Designing a nanobody against a Perisivirus HNH endonuclease

The target is a putative DNA-binding HNH endonuclease from Perisivirus Pr, and the site is a patch formed mainly by helices and adjoining loops.

Target sequence: MDYDCISKLIKYSPESGKLFWVKRDDVCKSWNTRYAGKEAFTATLNGYKYGKILGKNYYAHRIAWLIMNGEFADEIDHIDGNRSNNIYNNLRSVSHQNNMKKYNYAVKQ

Starting nanobody: QVQLQESGGGLVQAGGSLRLSCAASGRTFSTYGAGWFRQAPGKEREFVAAISPSEFYTNYADSVKGRFTISRDNAKNTVYLQMNSLKPEDTAVYYCAAGRLHLIRSGEVYWGQGTQVTVSS

The two are predicted to dock like this:
């Protein structure tokens, strides 16, 4: 699954680190009453928040990064060491895989 | 690959307003963060504002907070900078930027050609 799919299903709060279910037209009304607007990804595995989106498992920090950056990172570090703290400023990519070599400007100082 | 074209620059009196537009081409623009930078004569290019792919998450330089608003329309592949309460110090070439949000401040992004904004006192 990619950004276009997931961003329609999940909302992220960078200030709280929380993920929320988005209201959906493709589910029954009782699902929206129970889940829409409620916090998603509240389960933990080895200290990491995680959940399912369309039958597939994801870590919360990977979804948070995808929503903010439009693509998954190879690996994400929690700066304060707290695996459940998914405030955006606490997340850091440990690999830079963008196309840096293509787009240097002469005035980069 | 993404191509960016700015428009909307010009001459304006202090206290006035301008709206800059940045038209983007490329299939991945809706998944990119976007931003605005500016460069005054004799100065380094500086960050002005950034916006996430989903448009809900914005960040501003302290010097423009409360006066400038970044926005985007992903259906039109366009990013905007609404500049209000303009000051002579805002005189600069304004550059549109697009890339992964976490890389925008470091300048590891696609750049536009720039548009001149001149604020007369």
């Amino acid at each position: 699954m990619d950004y276009d799919c997931i961003s329609k299903l999940i909302k992220y709060s960078p200030e709280s680190g929380k993920l929320f279910w988005v209201k959906r037209d493709d589910v029954c009304k009782s699902w929206n009453t129970r889940y829409a607007g409620k916090e998603a990804f509240t389960a933990t595995l080895n200290g990491y928040k995680y959940g399912k989106i369309l039958g597939k498992n994801y870590y919360a920090h990977r979804i948070a990064w995808l929503i903010m950056n439009g693509e998954f990172a190879d690996e994400i570090d929690h700066i304060d060491g707290n695996r459940s703290n998914n405030i955006y400023n606490n997340l850091r990519s440990v690999s830079h895989q963008n196309n840096m070599k293509k787009y240097n400007y002469a005035v980069k100082q | 690959q993404v191509q960016l074209q700015e428009s909307g620059g010009g001459l304006v009196q202090a206290g006035g307003s301008l709206r800059l537009s940045c038209a983007a081409s490329g299939r991945t623009f809706s998944t990119y963060g976007a931003g605005w930078f500016r460069q005054a004569p004799g100065k380094e290019r500086e960050f002005v504002a950034a916006i996430s792919p989903s448009e809900f998450y914005t960040n501003y330089a302290d010097s423009v907070k409360g006066r400038f608003t970044i926005s985007r329309d992903n259906a039109k592949n366009t990013v905007y900078l609404q500049m209000n309460s303009l000051k002579p110090e805002d005189t600069a070439v304004y550059y549109c930027a697009a890339g992964r949000l976490h890389l925008i401040r470091s300048g590891e992004v696609y750049w536009g050609q720039g548009t001149q904004v001149t604020v007369s006192s």

Numbering is sequential along each chain, rather than by an antibody scheme. Initially, the nanobody's CDR1 and CDR2 loops lie around target Tyr3, Pro14 and Met68, while CDR3 reaches Trp65, Asn69 and Glu71. All structures and binding effects here are computed, not measured, and may be mistaken. Each variant edits the current lead, the best nanobody so far.

1. Binder Ser30 grazes target Tyr3 and Asp4, while binder Arg100 salt-bridges target Glu71 and hydrogen-bonds to the Asn69 backbone. What do S30N and R100K do together? Prediction: The variant is a far poorer predicted binder, with no reliable pose. Lysine may fail to reproduce arginine's two interactions, but either edit could be responsible.

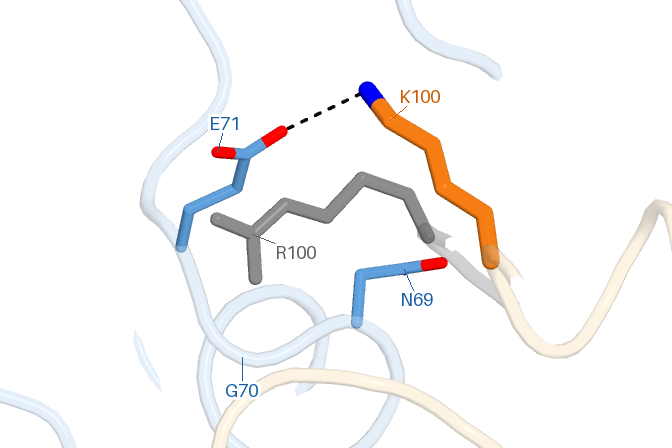
R100K beside target Asn69 and Glu71, with the old side chain gray, the new one orange and target residues blue. Here and below, any dashes link polar atoms that lie close in one sampled model; a bond that most other predictions lack is treated as absent in the text.

2. Binder Tyr57 rests against target Pro14 and Met68, whereas binder Ser106 makes no lasting contact. How does Y57F with S106G fare? Prediction: It is a much poorer predicted binder and cannot be placed confidently. The lost hydroxyl or a more flexible CDR3 could be the cause.

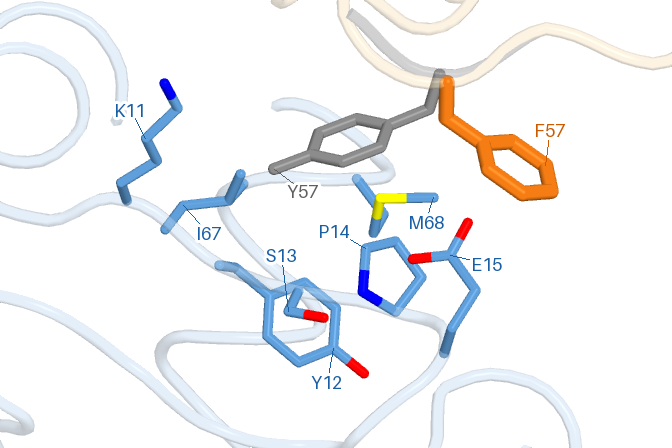
Y57F, overlaid on the earlier pose, near target Pro14 and Met68.

3. Binder Ser54, in CDR2, hydrogen-bonds through its backbone to target Tyr3. What follows from S54L? Prediction: A far poorer predicted binder results, without a settled pose. Branched, nonpolar leucine may suit this spot less than a polar side chain does.

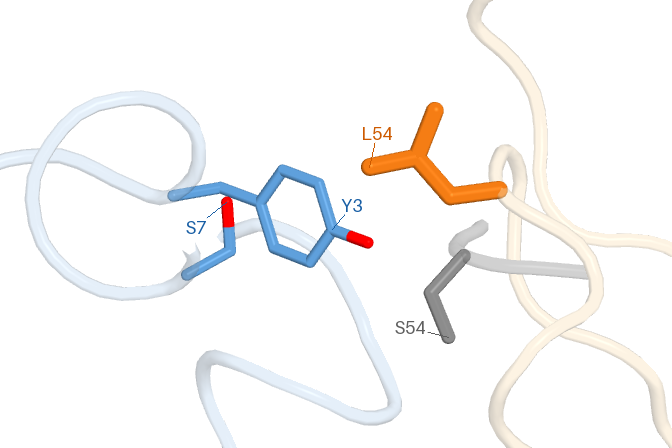
S54L beside target Tyr3 and Ser7.

4. Binder Ser52, also in CDR2, just brushes target Met68. What does S52T do? Prediction: This is a much poorer predicted binder, and its placement is uncertain. Threonine branches close to the backbone and may crowd the loop.

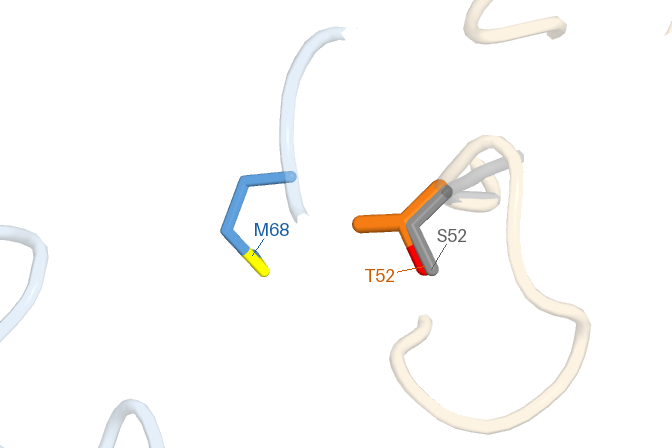
S52T, overlaid on the earlier pose, near target Met68.

5. Binder Ser54 has its backbone hydrogen bond to target Tyr3. How does S54Q fare? Prediction: The variant is a better predicted binder and becomes the current lead. The pose shifts, and Gln54 hydrogen-bonds to the backbone of target Ile10 and lies against Ile67. Its long, polar side chain probably reaches a partner that serine cannot, with a bond that leucine's side chain cannot form.

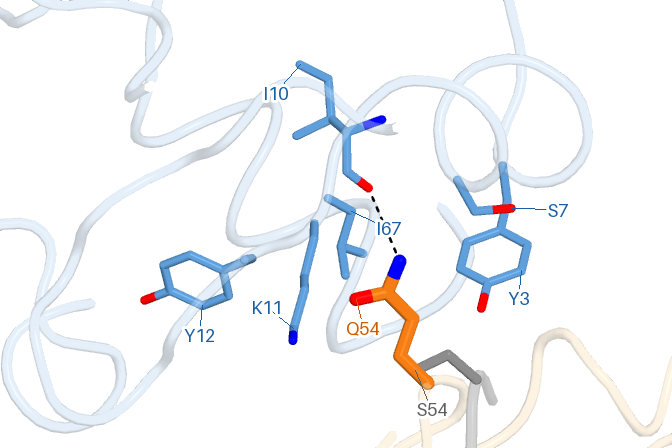
S54Q among target Tyr3, Ile10 and Ile67.

6. Binder Pro53 sits against target Tyr3 and Met68. What happens with P53W? Prediction: It gives a far poorer predicted binder with no dependable pose. The indole may be too large, and removing proline may loosen the CDR2 turn.

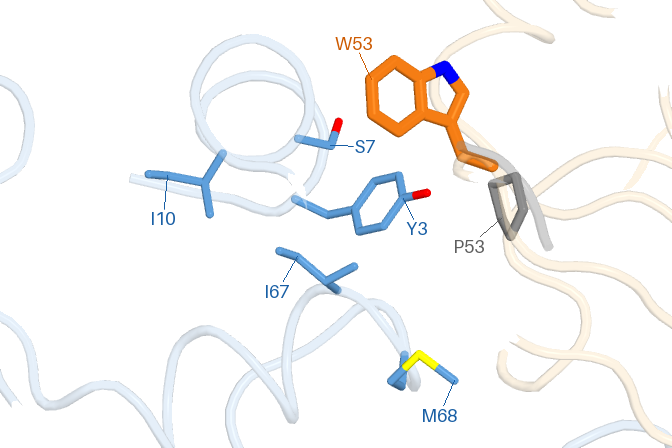
P53W among target Tyr3, Ile67 and Met68.

7. Binder Phe56, in CDR2, leans on target Lys11. What does F56S do? Prediction: A better predicted binder emerges, and the edit is kept. Ser56 meets target Pro14 in a shifted pose. Binder Tyr57 gains contact with target Tyr88 and a hydrogen bond to Asn89, although binder Gln54 loses its bond to target Ile10. Removing the ring plausibly lets the loop settle differently.

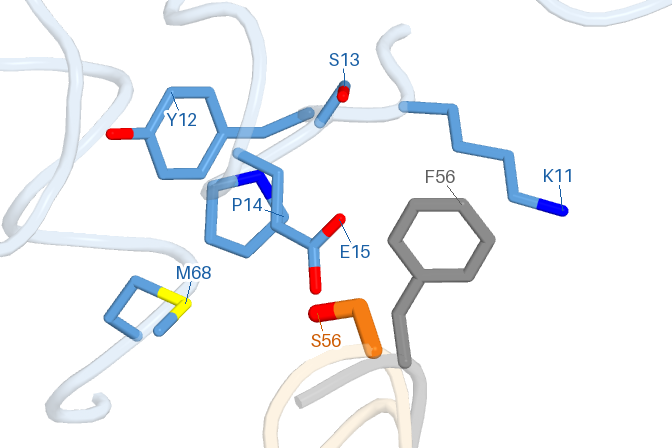
F56S near target Lys11 and Pro14.

8. Binder Pro53 still contacts target Tyr3 and Met68. How does P53A fare? Prediction: The variant is a much poorer predicted binder. Ala53 only grazes Tyr3 and loses Met68. Since both small and large replacements fare badly, proline's particular shape and rigidity probably matter.

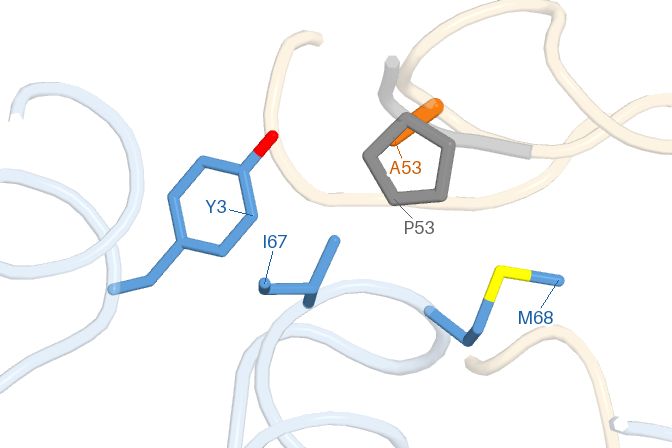
P53A beside target Tyr3 and Met68.

9. Binder Ser52 now rests against target Met68. What follows from S52H? Prediction: It yields a far poorer predicted binder that cannot be positioned reliably. The imidazole ring may need more room than the interface offers.

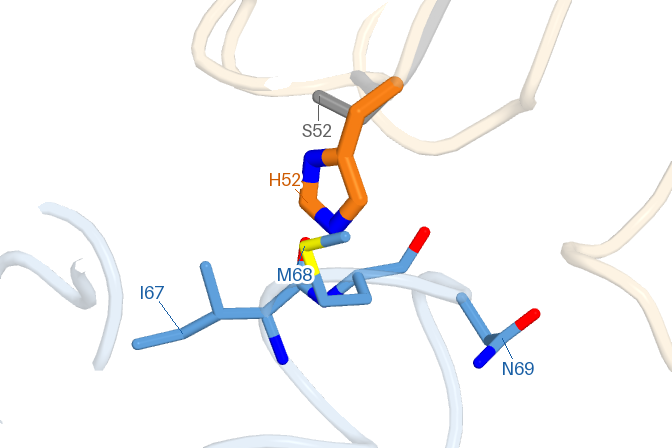
S52H, overlaid on the earlier pose, near target Ile67, Met68 and Asn69.

10. With binder Ser52 still against target Met68, what does S52R do? Prediction: This too is a far poorer predicted binder, lacking a clear pose. A long, positively charged side chain is probably hard to accommodate here.

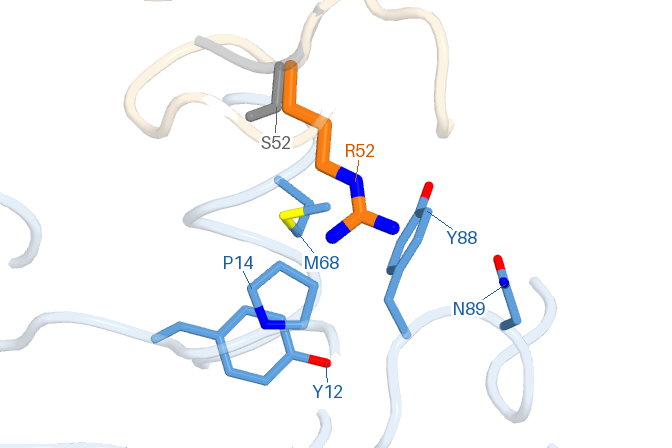
S52R, overlaid on the earlier pose, near target Met68, Tyr88 and Asn89.

11. Binder Ser30, in CDR1, brushes target Tyr3, and binder Ser52 contacts target Met68. How do S30Y and S52A fare together? Prediction: They make a better predicted binder, and both enter the current lead. Tyr30 lies against target Tyr3 and Asp4, hydrogen-bonding to the latter, while Ala52 keeps the Met68 contact. As the pose shifts, binder Gln54 bonds to the target Tyr12 backbone, but binder Ser56 leaves target Pro14 and binder Tyr57 loses its bond to target Asn89. The added aromatic contact may help, though neither edit is tested alone.

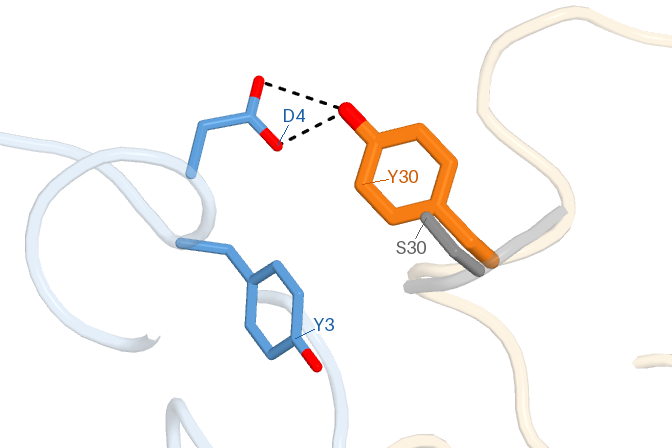
S30Y beside target Tyr3 and Asp4.

12. Binder Thr31 touches target Tyr3, and binder Arg100 engages target Glu71 and the Asn69 backbone. What do T31S and R100K do? Prediction: The pair gives a poorer predicted binder. Ser31 retains the Tyr3 contact and Lys100 the Glu71 salt bridge, but the bond to Asn69 disappears. Binder Gln54 also loses its bond to target Tyr12, while binder Tyr57 regains one to target Asn89. Arginine's broad guanidinium may serve two partners better than lysine's amine, although T31S could contribute.

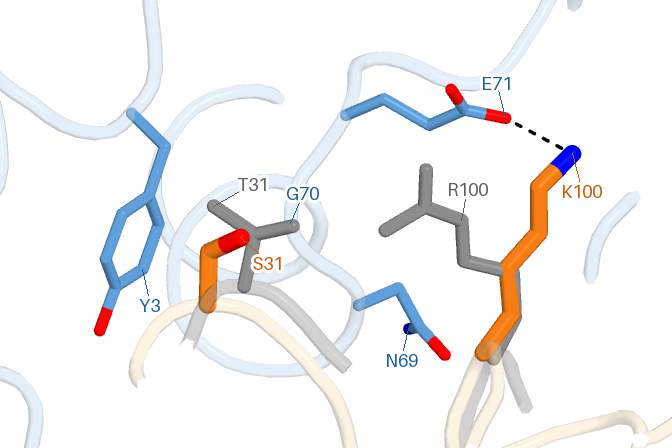
R100K and T31S with target Tyr3, Asn69 and Glu71.

13. Binder Tyr30 contacts target Tyr3 and hydrogen-bonds to Asp4. What happens with Y30R? Prediction: The variant is a comparable predicted binder, so the current lead keeps tyrosine. Arg30 forms a salt bridge with Asp4, which may offset the lost ring packing.

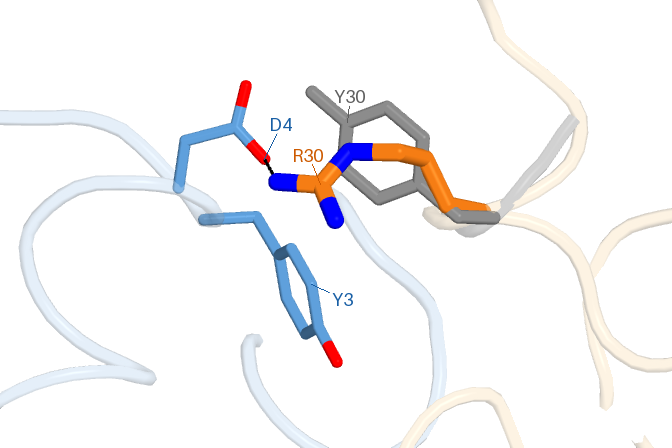
Y30R beside target Tyr3 and Asp4.

14. Binder Leu101, in CDR3, touches target Met68 and Tyr88, and its backbone bonds to Asn69. How does L101I fare? Prediction: It is a poorer predicted binder. Ile101 keeps those interactions and adds packing against Asn69, while binder Gln54 and Ser56 gain bonds to the target backbone at Ile10 and Tyr12, respectively. The contacts do not explain the decline.

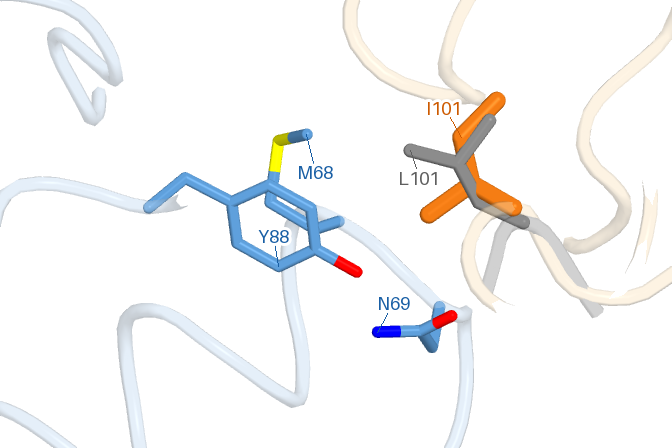
L101I among target Met68, Asn69 and Tyr88.

15. Binder Tyr30 engages target Tyr3 and Asp4, and binder Tyr57 contacts target Pro14, Met68 and Tyr88. What follows from Y30D with Y57F? Prediction: A poorer predicted binder results. Asp30 puts a negative charge near Asp4, Phe57 keeps its ring contacts, and binder Gln54 loses its bond to target Tyr12. Repulsion is a likely cause, but the missing hydroxyl at position 57 may also count.

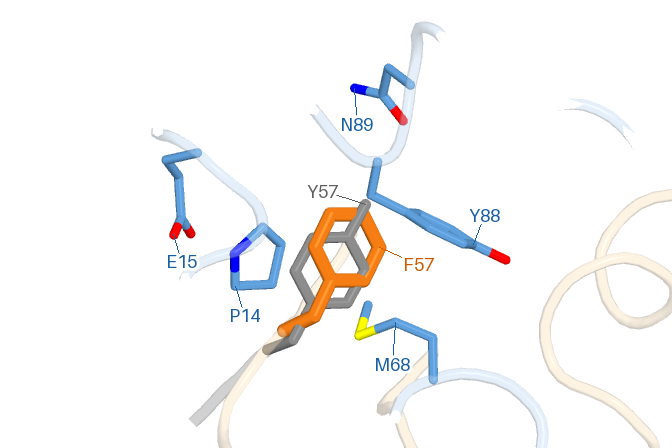
Y57F among target Pro14, Met68 and Tyr88.

16. Binder Ala52 lies against target Met68. What does A52D do? Prediction: The variant is a better predicted binder and becomes the current lead. Asp52 still contacts Met68. Binder Gln54 trades target Tyr12 and Ile67 for a hydrogen bond to Tyr3, which binder Pro53 no longer touches. Binder Ser56 returns to target Pro14, and binder Tyr57 bonds again to target Asn89. The benefit may come from this rearrangement of CDR2, since aspartate itself gains no partner.

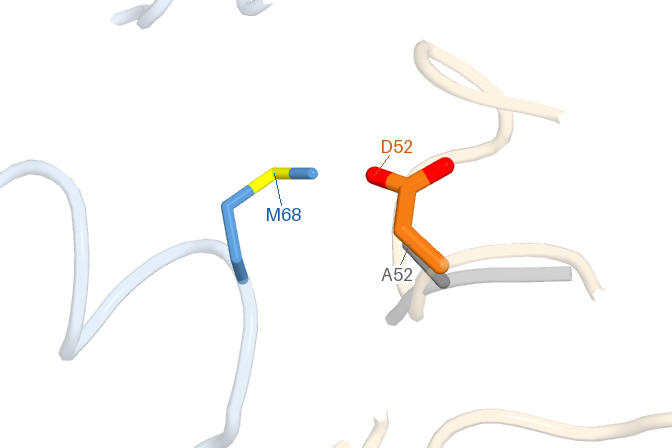
A52D beside target Met68.

17. Binder Tyr30 engages target Tyr3 and Asp4, while binder Tyr57 spans target Pro14, Met68, Tyr88 and Asn89. How do Y30H and Y57I fare? Prediction: Together they give a far poorer predicted binder. The pose shifts, bringing binder Gln54 against target Ile67. His30 keeps the Tyr3 contact and the Asp4 hydrogen bond. Ile57 touches target Pro14, Glu15 and Met68 but loses Tyr88 and Asn89, a plausible cause that cannot be separated from Y30H.

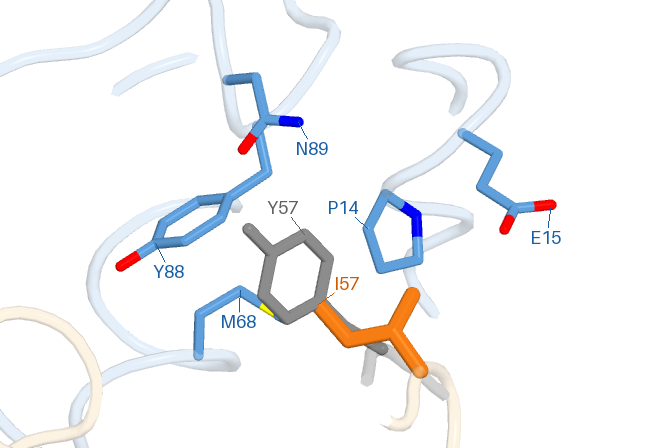
Y57I among target Pro14, Glu15, Met68, Tyr88 and Asn89.

The best design is variant 16, a far better predicted binder than the start, with a confidently modelled interface. Its net edits are S30Y, S52D, S54Q and F56S.

Final nanobody: QVQLQESGGGLVQAGGSLRLSCAASGRTFYTYGAGWFRQAPGKEREFVAAIDPQESYTNYADSVKGRFTISRDNAKNTVYLQMNSLKPEDTAVYYCAAGRLHLIRSGEVYWGQGTQVTVSS

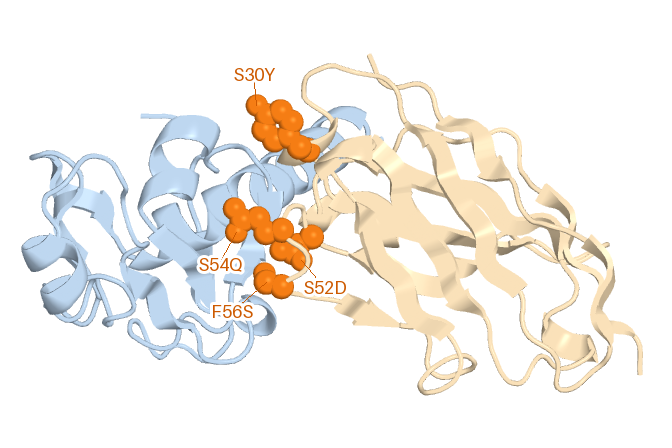
The final complex, with the target pale blue, the binder pale orange and side chains that differ from the start as orange spheres.

The predictions favor a binder that surrounds target Met68 and Asn69. In CDR3, they favor keeping Arg100 for target Glu71 and the Asn69 backbone, and leucine over isoleucine at 101. Binder His102, never edited, contacts target Trp65 and hydrogen-bonds to Asn69. In CDR1, position 30 does best with a partner for target Asp4, either tyrosine or arginine, and a negative charge there is probably best avoided.

In CDR2, the predictions favor compact aspartate at 52, rigid proline at 53, long, polar glutamine at 54 and small serine at 56. Binder Tyr57 supplies a ring for target Pro14, Met68 and Tyr88 and a hydrogen bond to Asn89, though its replacements are tested only alongside other edits. The predictions argue against threonine or bulky side chains at 52, replacing proline at 53, and leucine at 54.